The target is a DUF6898 domain-containing protein from Alphaproteobacteria.

Target sequence: MLYYLGKNDMSIKEYLFEFNWLGAYVKVSIIDPVTNIEVSIVGDSNATEEELKRVAINKLEYVIKKNKKNNFKI

Starting binder: PPDLPAEFGLSEEDFAKIIRIVARKALESFGEMSSEEIIEEIVRVIREVVPSMSERRARKIATVLKDYYAPPN

Here is the predicted structure of the unmutated complex.
């Protein structure tokens, strides 16, 4: 089951997004289902969904990178 | 959740301008900056959008905003 989900030579990054619209801004939550790390960002409600996703991905990857340097044990 | 513009004493328009600029800068450069450098950059953005804001208040706002774009130190 999990073996055939393409974690070998062709990594596919699948992130889960939640958008919470709060007037002038939106809170975007992103979860990496592989690491189970969740972060949130805030963005302008008039920004495009693609820009908002890019900001969220940027923070998530920053946190994942920092955790790899610091966290080998749970 | 708190109303961030009201908590910061910012109009919705000014808040939206600030976070749009900060989000762009986060994509371009925050990954290579320390937390203090990020806070100072956000202070600069806040004071550009709201020139009347004191540096002390801008720094308090920037400290909160930094956590939305970079991990805590």
């Amino acid at each position: 089951m999990l073996y055939y989900l393409g974690k070998n030579d062709m990594s596919i990054k699948e992130y889960l997004f939640e958008f919470n619209w709060l007037g002038a801004y939106v809170k975007v939550s992103i979860i990496d289902p592989v690491t189970n790390i969740e972060v949130s960002i805030v963005g302008d409600s008039n920004a495009t969904e693609e820009e908002l996703k890019r900001v969220a991905i940027n923070k998530l990857e920053y946190v994942i990178k920092k955790n790899k340097k610091n966290n080998f044990k749970i | 959740p708190p109303d961030l513009p009201a908590e910061f004493g910012l109009s919705e328009e000014d808040f939206a301008k600030i976070i749009r600029i900060v989000a762009r800068k986060a994509l371009e450069s925050f990954g290579e900056m320390s937390s203090e450098e990020i806070i100072e950059e956000i202070v600069r953005v806040i004071r550009e959008v709201v020139p009347s804001m004191s540096e002390r208040r801008a720094r308090k706002i920037a400290t909160v905003l930094k956590d939305y774009y970079a991990p805590p130190n």

Nothing here was measured: every structure and outcome is a computed prediction.

## Round 1: Proline to alanine

Would P71A disrupt predicted binding? Yes, severely. Pro71, in the binder's tail, rests against the target's Tyr62, Val63 and Lys66. With alanine there, the binder can no longer be placed reliably, perhaps because the ring supplies both nonpolar surface and stiffness. The starting design remains the baseline.

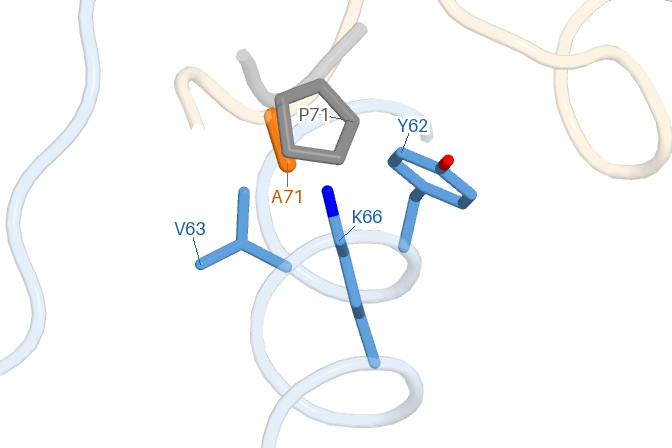
P71A beside the target's Tyr62, Val63 and Lys66, with the old side chain gray, the new one orange and target residues blue. In every panel, a dashed line is a polar contact in that particular model; the text counts only contacts that most of the models share.

## Round 2: Two aromatic rings

Does F30I/Y68M retain less predicted affinity than the baseline? Yes, far less. The binder's loop residue Phe30 only grazes the target's Tyr62, while Tyr68, in helix 4, lies against the target's Ile41 and Val42. The variant's position on the target is uncertain, and either lost ring could be responsible.

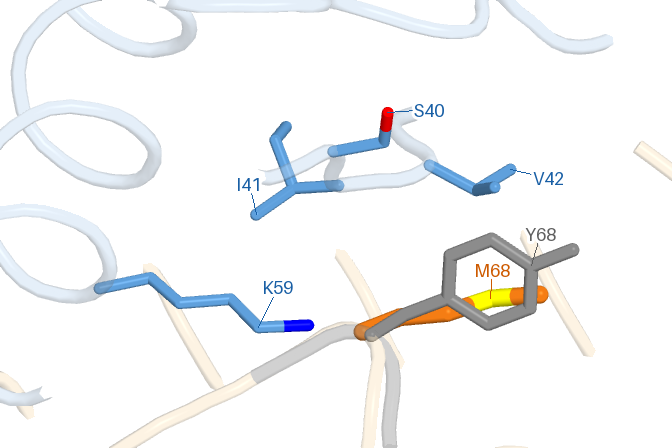
Y68M near the target's Ser40, Ile41, Val42 and Lys59.

## Round 3: A loop glycine

Is G31Y expected to bind better than the baseline? No, much worse. The binder's Gly31 just brushes the target's Tyr62, and with tyrosine no dependable complex emerges. The loop may need glycine's backbone freedom, or lack room for a ring.

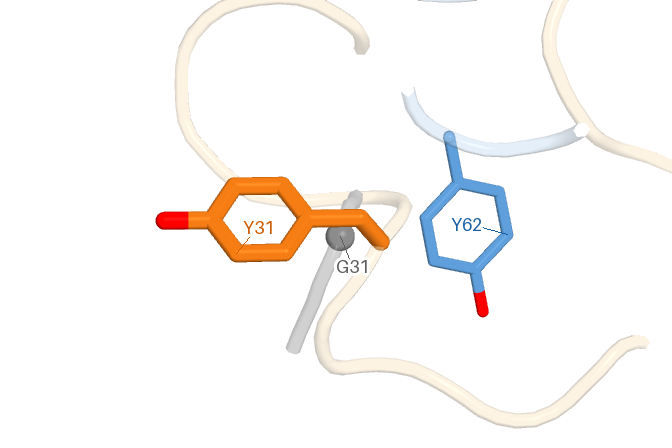
G31Y beside the target's Tyr62.

## Round 4: Glutamate to isoleucine

Is predicted binding preserved with E12I? No, it is reduced. Both side chains, in the binder's helix 2, touch the target's Ala24. Elsewhere, the binder's Ile19 picks up the target's Tyr25, while Pro1 leaves the target's Leu22. These small shifts don't clearly explain the decline.

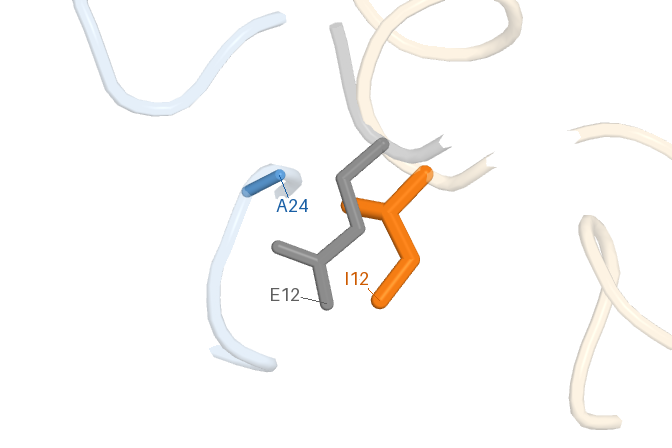
E12I beside the target's Ala24.

## Round 5: The C-terminus

Would N73K disrupt modelled binding? Yes, badly. The binder's Asn73 makes only glancing contact with the target's Lys66, yet the variant has no trustworthy placement. Repulsion between the two lysines is a plausible cause.

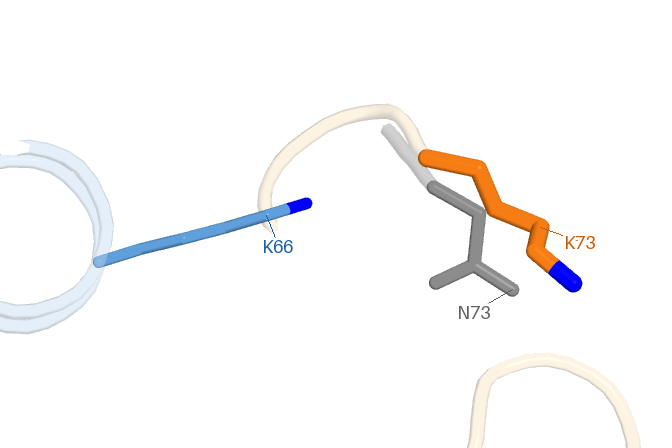
N73K near the target's Lys66.

## Round 6: Leucine to histidine

Does L27H retain less computed affinity than the baseline? Yes, by a wide margin. Leu27, in the binder's helix 2, nestles against Arg54, Val55 and Asn58 on a target helix. Histidine leaves the complex poorly defined, possibly because a flat, polar ring is a poor cover for valine.

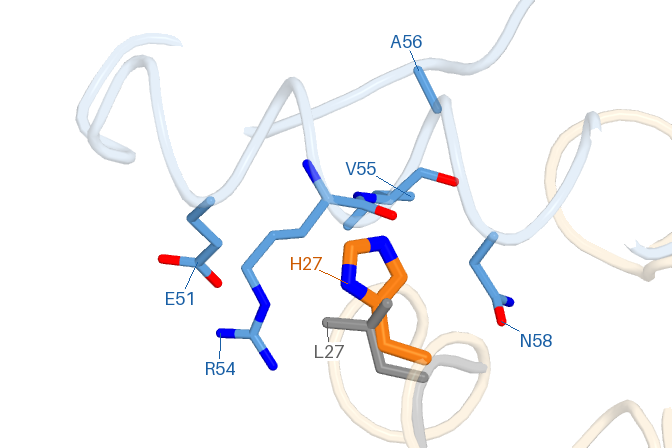
L27H, laid onto the earlier design's pose, near the target's Arg54, Val55 and Asn58.

## Round 7: Proline to leucine

Is P72L predicted to be the better binder? No, it is far poorer. Pro72, in the binder's tail, hydrogen-bonds through its backbone to the target's Lys66. Leucine could in principle do the same, so that contact doesn't explain why the variant finds no convincing fit.

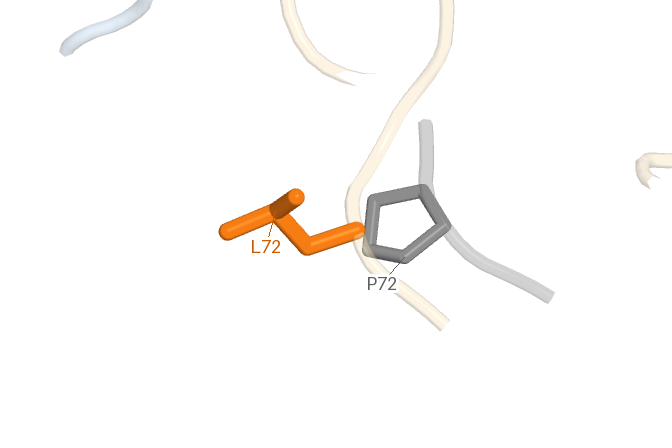
P72L, with no target residue close enough to be drawn.

## Round 8: Alanine to methionine

Is predicted binding preserved with A23M? Preserved and improved. Ala23, in the binder's helix 2, reaches only the target's Val55. Methionine keeps that contact and extends to the target's Gly43, Asp44, Ala47, Glu51 and Leu52. Its flexible, nonpolar chain seems to fill a hollow that alanine leaves empty.

The neighbors adjust. The binder's Leu27 trades the target's Asn58 for Glu51, Ala26 loses its backbone hydrogen bond to that same Asn58, and Ile19 leaves the target's Asp44. A23M becomes the baseline.

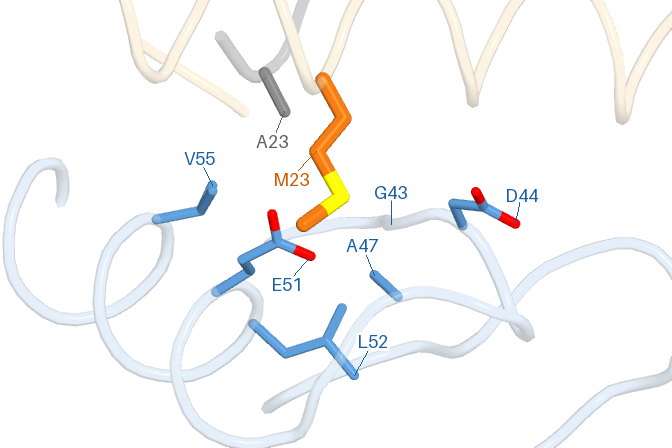
A23M among the target's Gly43, Asp44, Ala47, Glu51, Leu52 and Val55.

## Round 9: Leucine to isoleucine

Would L4I disrupt predicted binding? Yes, sharply. Leu4, in the binder's helix 1, leans on the target's Tyr25, whereas isoleucine makes no lasting contact with the target. The two are isomers, so shape probably matters: isoleucine branches closer to the backbone and may not meet the ring.

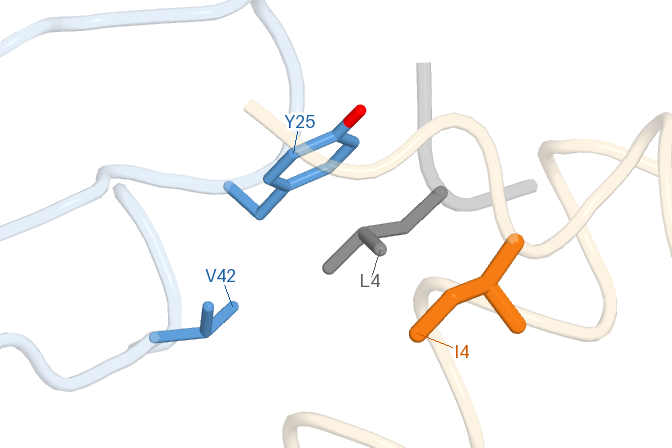
L4I near the target's Tyr25 and Val42.

## Round 10: Both ends and helix 2

Does P1L/I19L/P71Q retain less modelled affinity than the baseline? Yes, much less. Leu1 skims the target's Leu22, where the baseline's Pro1 has no stable contact. Leu19 keeps the target's Gly43 but exchanges Val42 for Tyr25 and Asp44. Gln71 holds the target's Tyr62 and loses Val63 and Lys66.

The binder's Tyr68 also gains the target's Ser40, and Met23 leaves the target's Asp44. Round 1 makes the loss of Pro71 a suspect, but the mutations can't be separated.

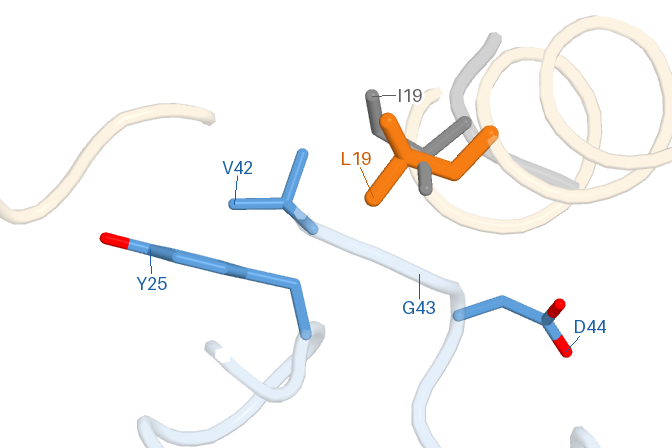
I19L near the target's Tyr25, Val42, Gly43 and Asp44.

## Round 11: Helices 2 and 4

Is M23K/Y69M expected to outperform the baseline? No, it is a far poorer binder, with no reliable predicted position. Lysine brings a charge to the partly nonpolar hollow that Met23 fills. Replacing the binder's Tyr69 removes a ring that contacts the target's Val42 and Val55, along with a hydrogen bond to Val42's backbone. Either change could be costly.

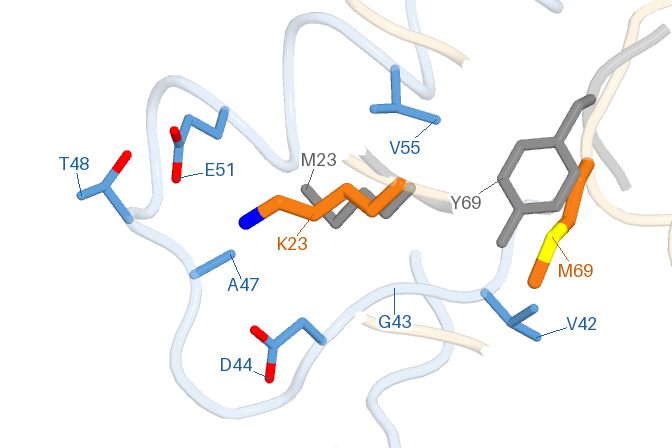
M23K/Y69M, laid onto the earlier design's pose, near the target's Val42, Asp44, Glu51 and Val55.

## Round 12: The N-terminus and helix 2

Is predicted binding preserved with P1D/A16G/I19L? Yes, and it improves. Unlike the baseline's proline, Asp1 engages the target, touching Leu22 and forming a salt bridge with Lys27. Gly16 loosens alanine's contact with the target's Ala24, only brushing it and Asp44. Leu19 again lies against the target's Tyr25, Gly43 and Asp44, while the binder's Leu27 leaves the target's Glu51.

The new charge pair is an appealing explanation, but no mutation is isolated, and I19L also appears in round 10's decline. All three enter the baseline.

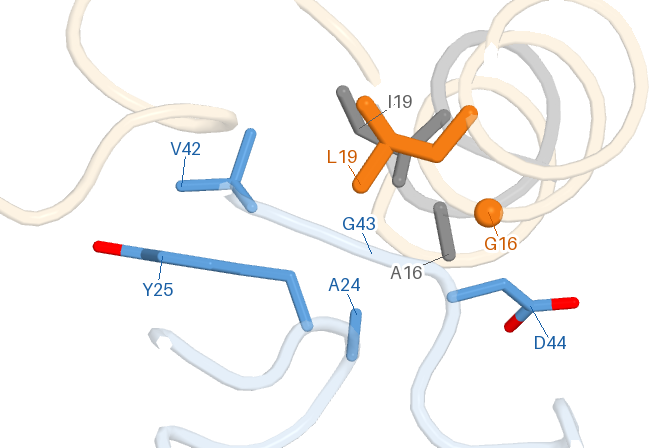
I19L/A16G near the target's Ala24, Tyr25, Gly43 and Asp44.

## Round 13: Proline to aspartate

Would P71D disrupt computed binding? Yes, it weakens it. Asp71 keeps the target's Tyr62 and Lys66, even forming a salt bridge with the lysine, but loses Val63. The binder's Ala70 also slips off the target's Tyr62. A charge pair apparently can't replace proline's fit.

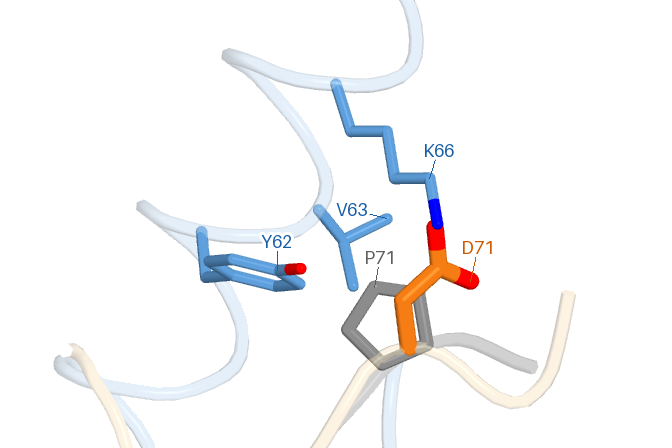
P71D beside the target's Tyr62, Val63 and Lys66.

## Round 14: Two bulky side chains

Does M23W/P71Y retain less predicted affinity than the baseline? Yes, far less. Trp23 keeps methionine's partners and adds the target's Ile41, but Tyr71 abandons the target's Tyr62, Val63 and Lys66 for Lys59.

The binder's Leu27 regains the target's Glu51. However, Asp1 leaves the target's Leu22, Glu12 leaves its Ala24, and Arg20 loses a salt bridge to its Asp44. The extra bulk may shift the binder, though neither mutation can be blamed alone.

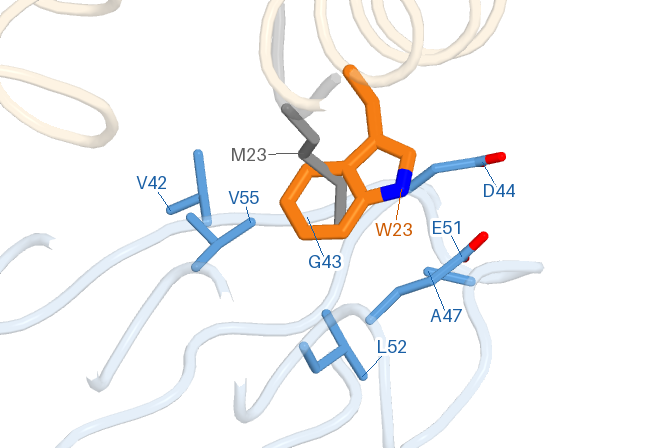
M23W among the target's Gly43, Asp44, Ala47, Glu51, Leu52 and Val55.

## Round 15: Two sites along helix 2

Is R20H/L27P modelled as a better binder than the baseline? No, a poorer one. His20 still touches the target's Asp44, but without arginine's salt bridge. Pro27 keeps the target's Val55 and Asn58 while losing Arg54. Proline also tends to distort helices, though its share of the decline is unknown.

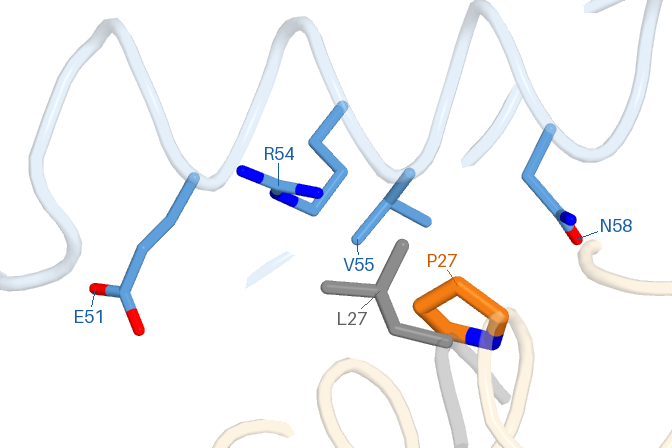
L27P near the target's Arg54, Val55 and Asn58.

## Round 16: Charges in the loops

Is predicted binding preserved with E32K/P72D? Preserved, and strengthened. Binder position 32 makes no persistent target contact before or after, and Asp72 loses proline's backbone hydrogen bond to the target's Lys66. The binder's Pro71 moves from that lysine to the target's Lys59, and Arg20 loses its salt bridge to the target's Asp44.

These contacts don't explain the gain. Aspartate may suit the nearby target lysines better than round 7's leucine, but E32K could equally be responsible. Both join the baseline.

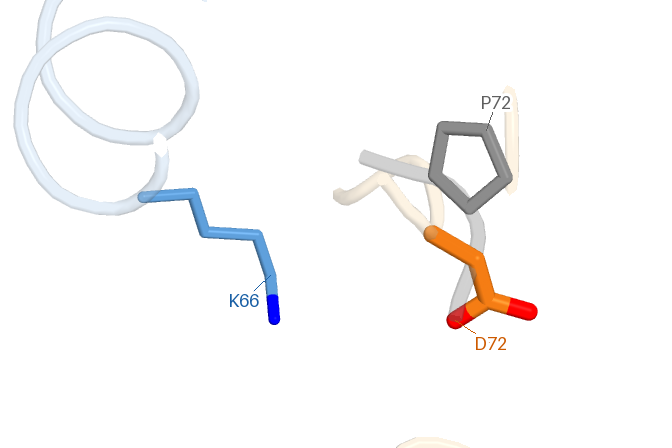
P72D near the target's Lys66.

## Round 17: Arginine and leucine

Would R20E/L65M disrupt predicted binding? Yes, greatly, leaving the binder's placement in doubt. Glutamate puts a negative charge where Arg20 meets the target's Asp44, which may repel it. Leu65, in the binder's helix 4, hardly reaches the target's Val42, but replacing it could disturb the binder's own packing.

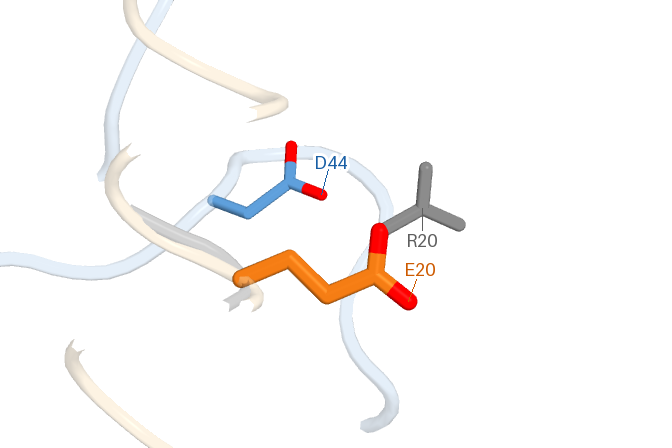
R20E, laid onto the earlier design's pose, near the target's Asp44.

## What this target wants

The best design comes from round 16 and carries P1D/A16G/I19L/A23M/E32K/P72D. It is predicted to bind far better than the starting design, with a confidently modelled interface.

Final binder: DPDLPAEFGLSEEDFGKILRIVMRKALESFGKMSSEEIIEEIVRVIREVVPSMSERRARKIATVLKDYYAPDN

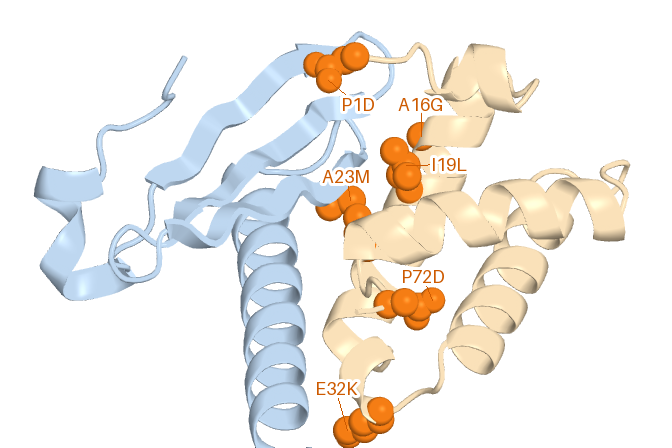
The final complex, with the target pale blue, the binder pale orange and side chains that differ from the start as orange spheres.

The predictions favor a long, flexible, nonpolar side chain at binder position 23, filling the hollow between the target's Gly43 and Val55. Methionine there is the only improvement traced to one mutation. They also favor the binder's Leu4 against the target's Tyr25, Leu27 against its Val55, and Pro71 against its Tyr62 and Val63. Every variant replacing one of those three fares worse.

On evidence from combined mutations, the predictions support keeping the binder's Tyr68 and Tyr69 around the target's Val42, and Arg20 beside its Asp44, although that salt bridge seems dispensable. Aspartate at binder position 1, facing the target's Lys27, belongs to an improved combination, as do Leu19 and Asp72 in the binder.

The predictions disfavor tyrosine at binder position 31, isoleucine at 12 and leucine at 72. They also caution against like charges near the target's Lys66 and possibly Asp44, and against trading snug nonpolar packing for a salt bridge.